Biochemist: The target is the plasmid maintenance system killer from Gemmatimonadaceae: MELHSFRHKALERFYRRGSDRGLPAHSADKLRNQLAFLESMSDPRELKTPVLRWKAHQLSGERAGTWALSVTANWRLTFTVDDRGRDIRVHQGHE

The starting nanobody, numbered sequentially along its chain, is: QVQLVESGGGLVQPGGSLRLSCAASGFTVSVGNTAWFRQAPGKEREGVSWLNGADGTTTYVDSVKDRFTISRHNANNTVYLQMNMLKPEDTAIYYCAARGGFKPRTNPSDYDYWGQGTQVTVSS

A model of the two together, with the target as the first chain:
């Protein structure tokens, strides 16, 4: 799937240019692996594979349909998939 | 802003060698993906060599395999293309390119950042 847009500036810089400034300490390798997986996957349900251990789930309430991945104990990567299920919009990383 | 600046092109006899350099700023070559493309007169831009920033894996188009070597120097944030055993058909403008993201891609349309190009001419 294509990562089309980012609402989090530090994640966008990391994805587009490789800078880890503004990311949680020691998170760059895990975030790179997660973002690479998002690029390679055909369906976000692939993230629920137990070996990944990313605690992938969909949020409820106002953010229903948004996916969340654990990055650190206090920081999550969240994203939505577009109507066609082909493009990913990265919304934020946040505790 | 990302800048890519190529250098090292020129005129060389068949069988000769050149080393192209691509100095990057605003893009981290030890993390991101970089590549060399070329465009001969009257032809479409084609891939030459690709370097995966994450694992250092290199790939080449068949016509340059065993003659060209892509490499990088992380401390000076520079990518190189060593070109040996040059042939007249290697004559082209050579472009350094980089892309955001971590999955390797081969097509020119997948690359976000481009240098101005450097001319390589192989002539007897």
């Amino acid at each position: 799937m294509e990562l089309h847009s980012f609402r989090h500036k530090a994640l966008e810089r990391f994805y587009r240019r490789g800078s880890d400034r503004g990311l949680p300490a020691h998170s760059a390798d895990k975030l790179r692996n997660q973002l690479a997986f998002l690029e390679s996957m055909s369906d976000p349900r692939e993230l629920k594979t137990p070996v990944l251990r990313w605690k992938a789930h969909q949020l409820s309430g106002e953010r229903a349909g948004t996916w969340a991945l654990s990055v650190t104990a206090n920081w999550r990567l969240t994203f939505t998939v577009d109507d066609r299920g082909r493009d990913i919009r990265v919304h934020q990383g946040h505790e | 802003q990302v800048q890519l600046v190529e250098s090292g092109g020129g005129l060389v006899q068949p069988g000769g060698s050149l080393r192209l350099s691509c100095a990057a700023s605003g893009f981290t070559v030890s993390v991101g993906n970089t590549a060399w493309f070329r465009q001969a007169p009257g032809k479409e831009r084609e891939g030459v060599s690709w370097l995966n920033g994450a694992d250092g894996t290199t790939t080449y188009v068949d016509s340059v395999k065993d003659r060209f070597t892509i490499s990088r120097h992380n401390a000076n944030n520079t990518v190189y293309l060593q070109m040996n055993m040059l042939k007249p058909e290697d004559t082209a403008i050579y472009y350094c390119a980089a892309r955001g993201g971590f999955k390797p891609r081969t097509n020119p349309s997948d690359y976000d950042y481009w240098g101005q190009g450097t001319q390589v001419t192989v002539s007897s």

Structural biologist: All the structures and binding effects we discuss are computed predictions rather than measurements.

Biochemist: What happens in the first step, with G100N and Y113S in the binder's CDR3?

Structural biologist: The pair is strongly disfavored by the calculation, so the starting design remains the current lead. Binder Gly100 lightly contacts target Tyr15 and Arg16, while binder Tyr113 grazes target Arg16 and Arg17. The variant cannot be placed reliably, and neither change can be blamed alone.

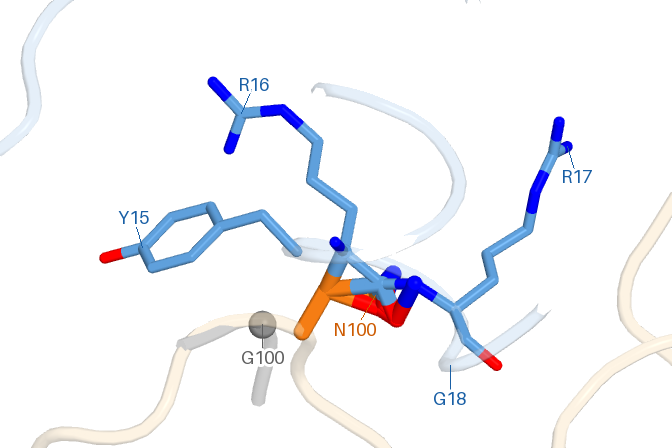
G100N near target Tyr15, Arg16 and Arg17, with the old side chain gray, the new one orange and target residues blue. These views use one predicted model apiece and draw its polar contacts as dashes; the text goes by what most predictions agree on, which may be fewer bonds.

Biochemist: What about G26D in CDR1 with F102Q in CDR3?

Structural biologist: That variant is predicted to bind much more weakly. Binder Gly26 only brushes target Arg17, but binder Phe102 nestles among target Phe14, Tyr15, Arg32, Leu35 and Ala36. Polar glutamine probably suits that largely hydrophobic patch poorly, though there is no dependable model of the new contacts.

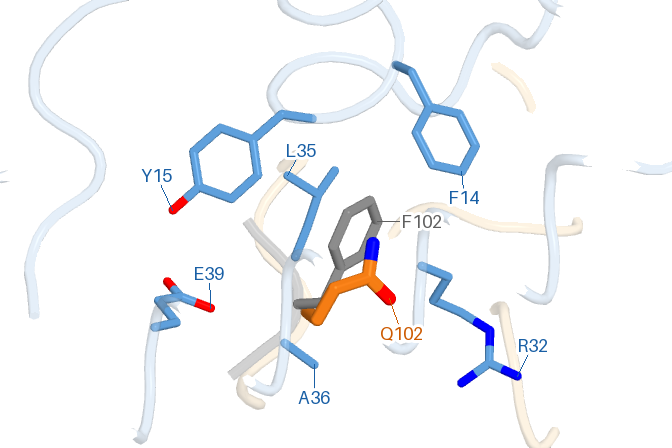
F102Q among target Phe14, Tyr15, Arg32, Leu35 and Ala36.

Biochemist: And G26W by itself?

Structural biologist: It is predicted to be harmful, though less severely. Tryptophan replaces a glycine at the fringe of the interface, by target Arg17, and the binding mode becomes uncertain. The loop may need a small or flexible residue here.

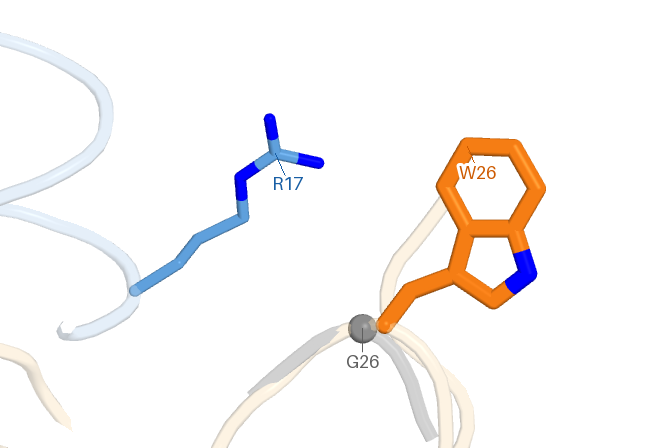
G26W beside target Arg17, with the variant laid onto the earlier design's pose.

Biochemist: How does G100Y fare?

Structural biologist: It is predicted to destabilize the complex greatly. Glycine's slight contacts with target Tyr15 and Arg16 give way to an unresolved arrangement. Since this change comes alone, I infer that the position lacks room for a ring or needs glycine's backbone freedom.

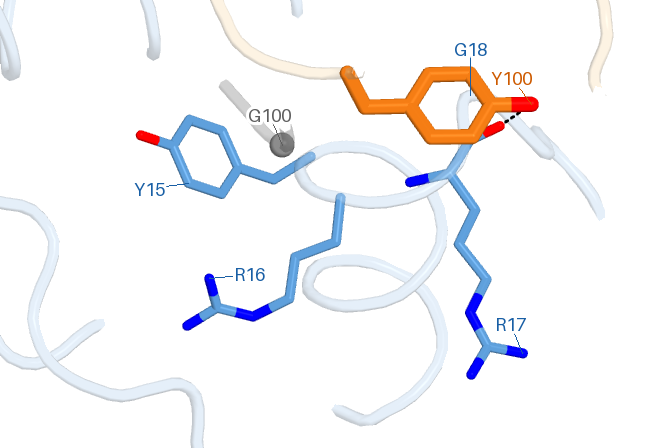
G100Y near target Tyr15, Arg16, Arg17 and Gly18.

Biochemist: What does G100L do together with R105Y, also in CDR3?

Structural biologist: The combination is predicted to be highly deleterious, and no trustworthy pose emerges. Binder Arg105 hardly reaches target Glu39 in the current lead. Losing binder Gly100 could again account for the result, although R105Y may contribute.

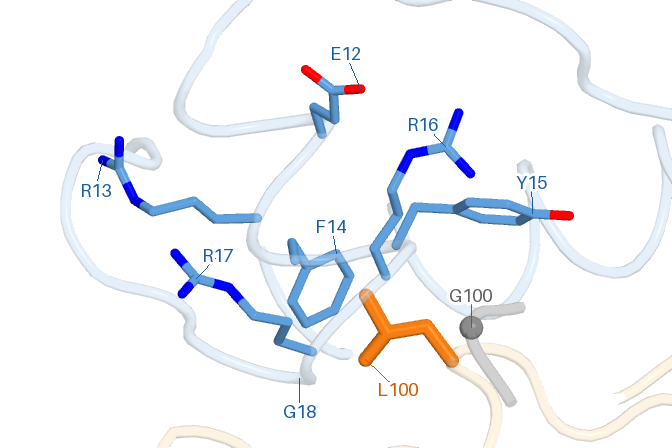
G100L overlaid on the earlier design's pose, alongside target residues Glu12 through Gly18.

Biochemist: And G26Y with G101W in CDR3?

Structural biologist: Weaker binding is predicted. Binder Gly101 makes a backbone-to-backbone hydrogen bond with target Tyr15, a close approach that tryptophan might obstruct. But the glycine near target Arg17 also becomes a ring, and the variant's placement is too uncertain to separate the effects.

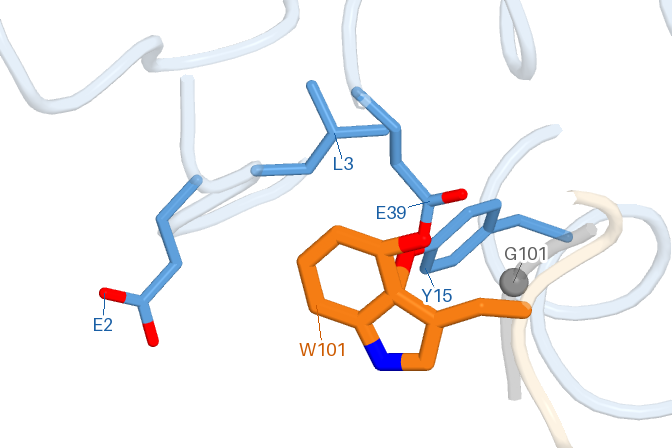
G101W with target Glu2, Leu3, Tyr15 and Glu39.

Biochemist: What comes of F27Y in CDR1?

Structural biologist: It is predicted to be beneficial, and this variant becomes the current lead. Tyrosine rests against target Arg17 as phenylalanine does, and aromatic rings generally pair well with arginine's flat, charged group. Elsewhere, binder Tyr113 gains a hydrogen bond to the backbone of target Arg16. The added hydroxyl shows no bond of its own to the target, so the benefit may be indirect.

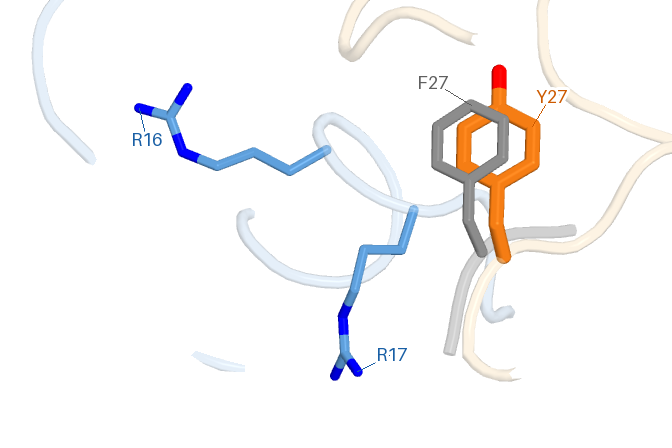
F27Y beside target Arg16 and Arg17.

Biochemist: How about F102L with Y113W?

Structural biologist: The calculation strongly disfavors them, so the current lead stands. Leucine is hydrophobic but may fill the patch around target Phe14 and Leu35 less well than phenylalanine. Tryptophan lacks the hydroxyl that binder Tyr113 offers the backbone of target Arg16. Either loss could matter, as the new contacts are unresolved.

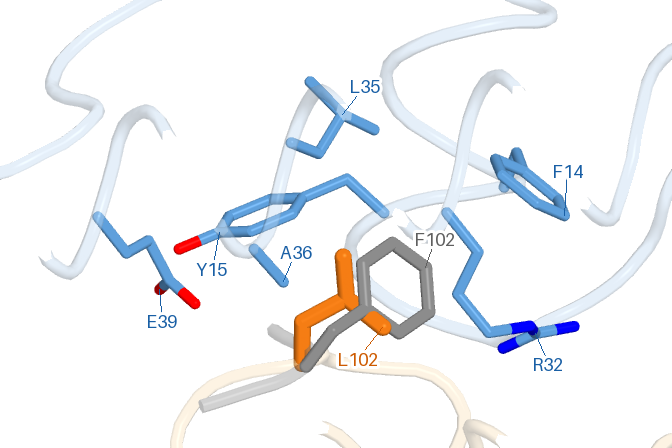
F102L among target Phe14, Tyr15, Arg32, Leu35 and Ala36.

Biochemist: What about V31L in CDR1 and K103F in CDR3?

Structural biologist: This step is predicted to be very harmful. Binder Val31 sits against target Phe14 and Gly18. Binder Lys103 lies along target Glu39 and Ser40, with its backbone hydrogen-bonded to that glutamate. Phenylalanine removes a positive charge beside an acid, a plausible cost, but no reliable structure shows what either replacement does.

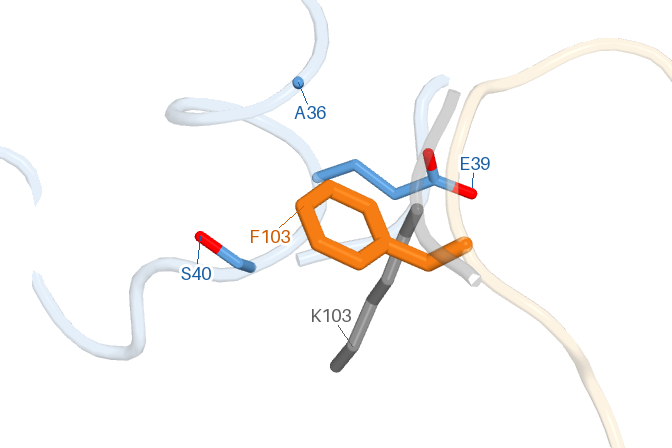
K103F near target Ala36, Glu39 and Ser40.

Biochemist: And V31Y with R99G in CDR3?

Structural biologist: This variant is predicted to bind far more tightly, and both changes carry forward. Where valine contacts target Phe14 and Gly18, binder Tyr31 meets target Phe14, Asp20 and Ala28 and hydrogen-bonds to the aspartate. A ring with a polar tip seems well matched to that mixed surface.

Binder Arg99's salt bridge to target Glu39 disappears, and the glycine makes no lasting contact, but binder Arg105 takes over the bridge. The backbone bond between binder Gly101 and target Tyr15 is also lost. This step alone cannot divide the credit between the changes.

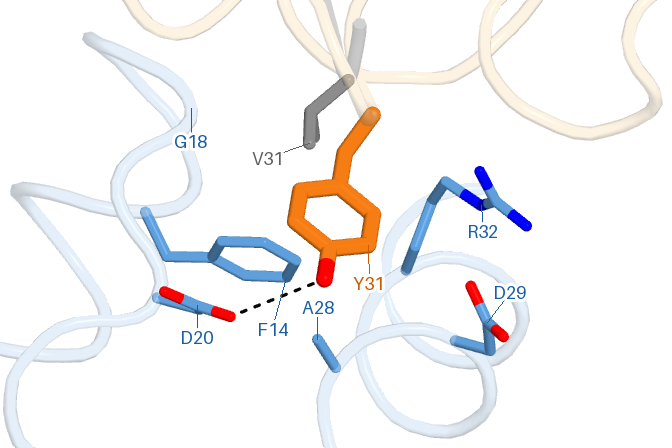
V31Y with target Phe14, Gly18, Asp20 and Ala28.

Biochemist: What follows from A54Q in CDR2 plus F102E?

Structural biologist: They are predicted to destabilize the complex severely and are not kept. Binder Ala54 hydrogen-bonds to target Arg32 through its backbone, which glutamine could in principle also do. The likelier problem is a charged glutamate replacing the ring in the hydrophobic patch, although the variant's geometry is uncertain.

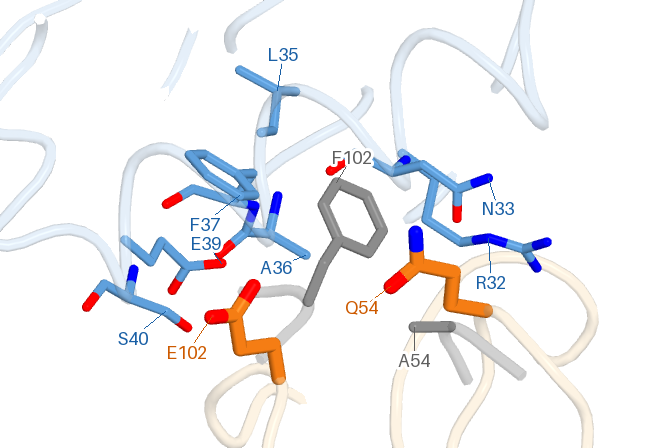
F102E and A54Q laid onto the earlier design's pose, near target Arg32, Leu35, Ala36 and Glu39.

Biochemist: What does Y31T do alone?

Structural biologist: Much weaker binding is predicted. Threonine hydrogen-bonds to the backbone of target Gly18, but gives up tyrosine's contacts with target Phe14, Asp20 and Ala28. With binder Gly99 unchanged, this isolates the tyrosine's value in the current lead and suggests that a hydroxyl is not enough without the ring's reach and surface.

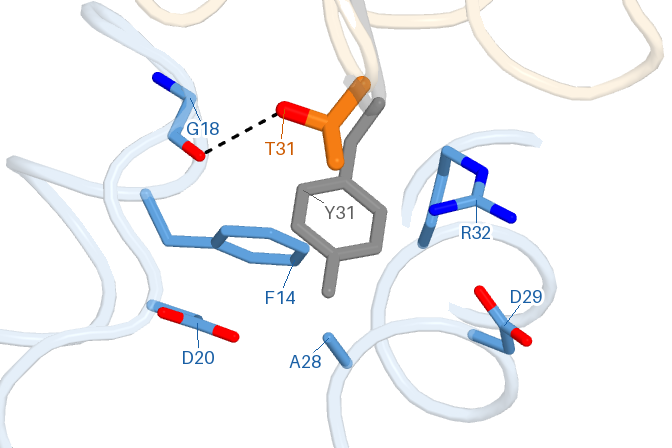
Y31T with target Phe14, Gly18, Asp20 and Ala28.

Biochemist: And F102V combined with Y113Q?

Structural biologist: That pair is predicted to be strongly deleterious. Valine is probably too short to span the patch from target Phe14 to Ala36, and glutamine may not reproduce tyrosine's bond to the backbone of target Arg16. Without a credible pose, both remain inferences.

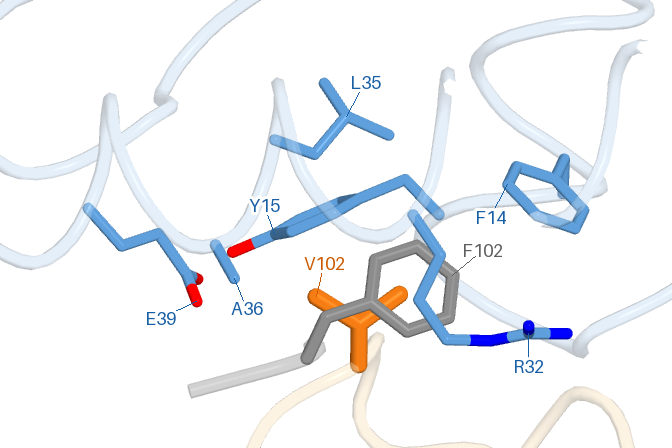
F102V among target Phe14, Tyr15, Arg32, Leu35 and Ala36.

Biochemist: How do Y27L and G101A fare?

Structural biologist: They are heavily disfavored by the calculation. Leucine removes the aromatic face next to target Arg17. Binder Gly101 now only skims target Tyr15 and Glu39, yet even a methyl group might disturb the loop beside binder Phe102. The modelled complex is too uncertain to say which matters.

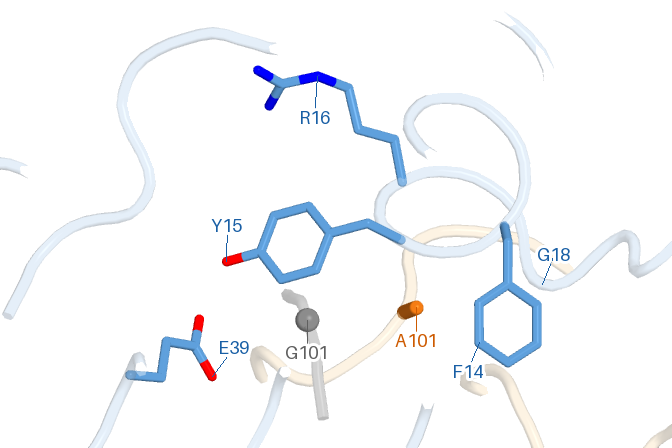
G101A near target Phe14, Tyr15 and Glu39.

Biochemist: What about Y31Q with G101H?

Structural biologist: Together they are predicted to be very harmful, leaving no well-defined binding mode. Glutamine can form hydrogen bonds but has no ring to set against target Phe14 and Ala28, while histidine may crowd the space near target Tyr15.

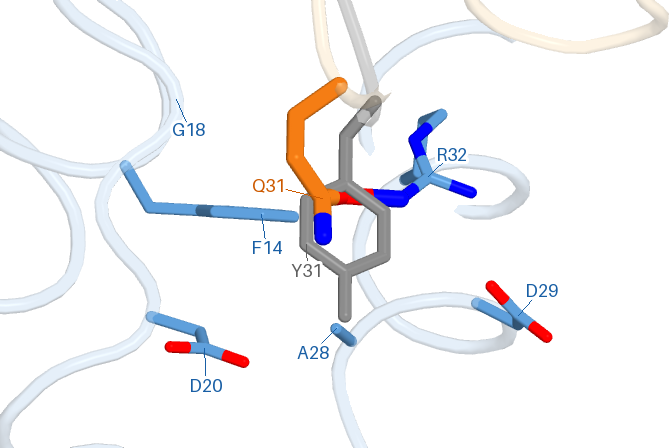
Y31Q with target Phe14, Asp20 and Ala28.

Biochemist: And G53S in CDR2 with D112A in CDR3?

Structural biologist: This step is predicted to stabilize the complex, and both changes join the current lead. Binder Ser53 keeps glycine's backbone hydrogen bond to target Arg32, and neither aspartate nor alanine at binder position 112 contacts the target consistently. The backbone of binder Tyr31 gains a bond to target Arg32. The loops may settle differently, but contacts at the changed positions do not explain the gain.

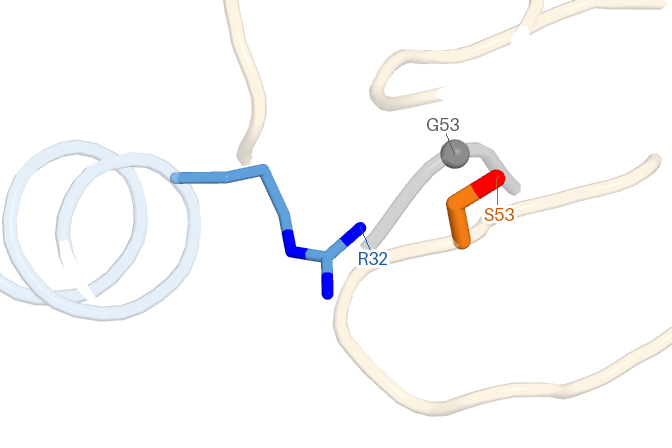
G53S beside target Arg32.

Biochemist: Which design comes out best overall?

Structural biologist: The one carrying F27Y, V31Y, G53S, R99G and D112A. It is predicted to bind far more tightly than the start, with a confidently modelled interface. Its sequence is: QVQLVESGGGLVQPGGSLRLSCAASGYTVSYGNTAWFRQAPGKEREGVSWLNSADGTTTYVDSVKDRFTISRHNANNTVYLQMNMLKPEDTAIYYCAAGGGFKPRTNPSDYAYWGQGTQVTVSS

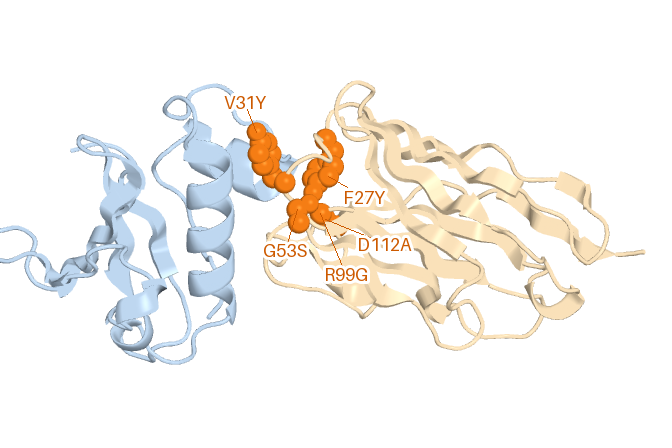
The final complex, with the target pale blue, the binder pale orange and side chains that differ from the start as orange spheres.

Biochemist: So what does this target want from a binder?

Structural biologist: The predictions favor aromatic side chains at the main contact points: binder Phe102 in the helical patch around target Phe14, Tyr15 and Leu35; binder Tyr31 reaching target Phe14, Asp20 and Ala28; and binder Tyr27, along with Val2, against target Arg17.

Around these, the favored design sets positively charged binder Lys103 and Arg105 beside target Glu39, and binder Tyr113 bonds to the backbone of target Arg16. The binder's backbone adds hydrogen bonds from Thr28 to target Arg17, from Tyr31 and Ser53 to target Arg32, and from Phe102 and Lys103 to target Glu39.

The predictions argue against large rings in place of binder Gly26 or Gly100, and against shortening binder Tyr31 to threonine. They also favor leaving binder Gly101, Phe102 and Tyr113 alone: every variant replacing one of them is disfavored, though always alongside another change.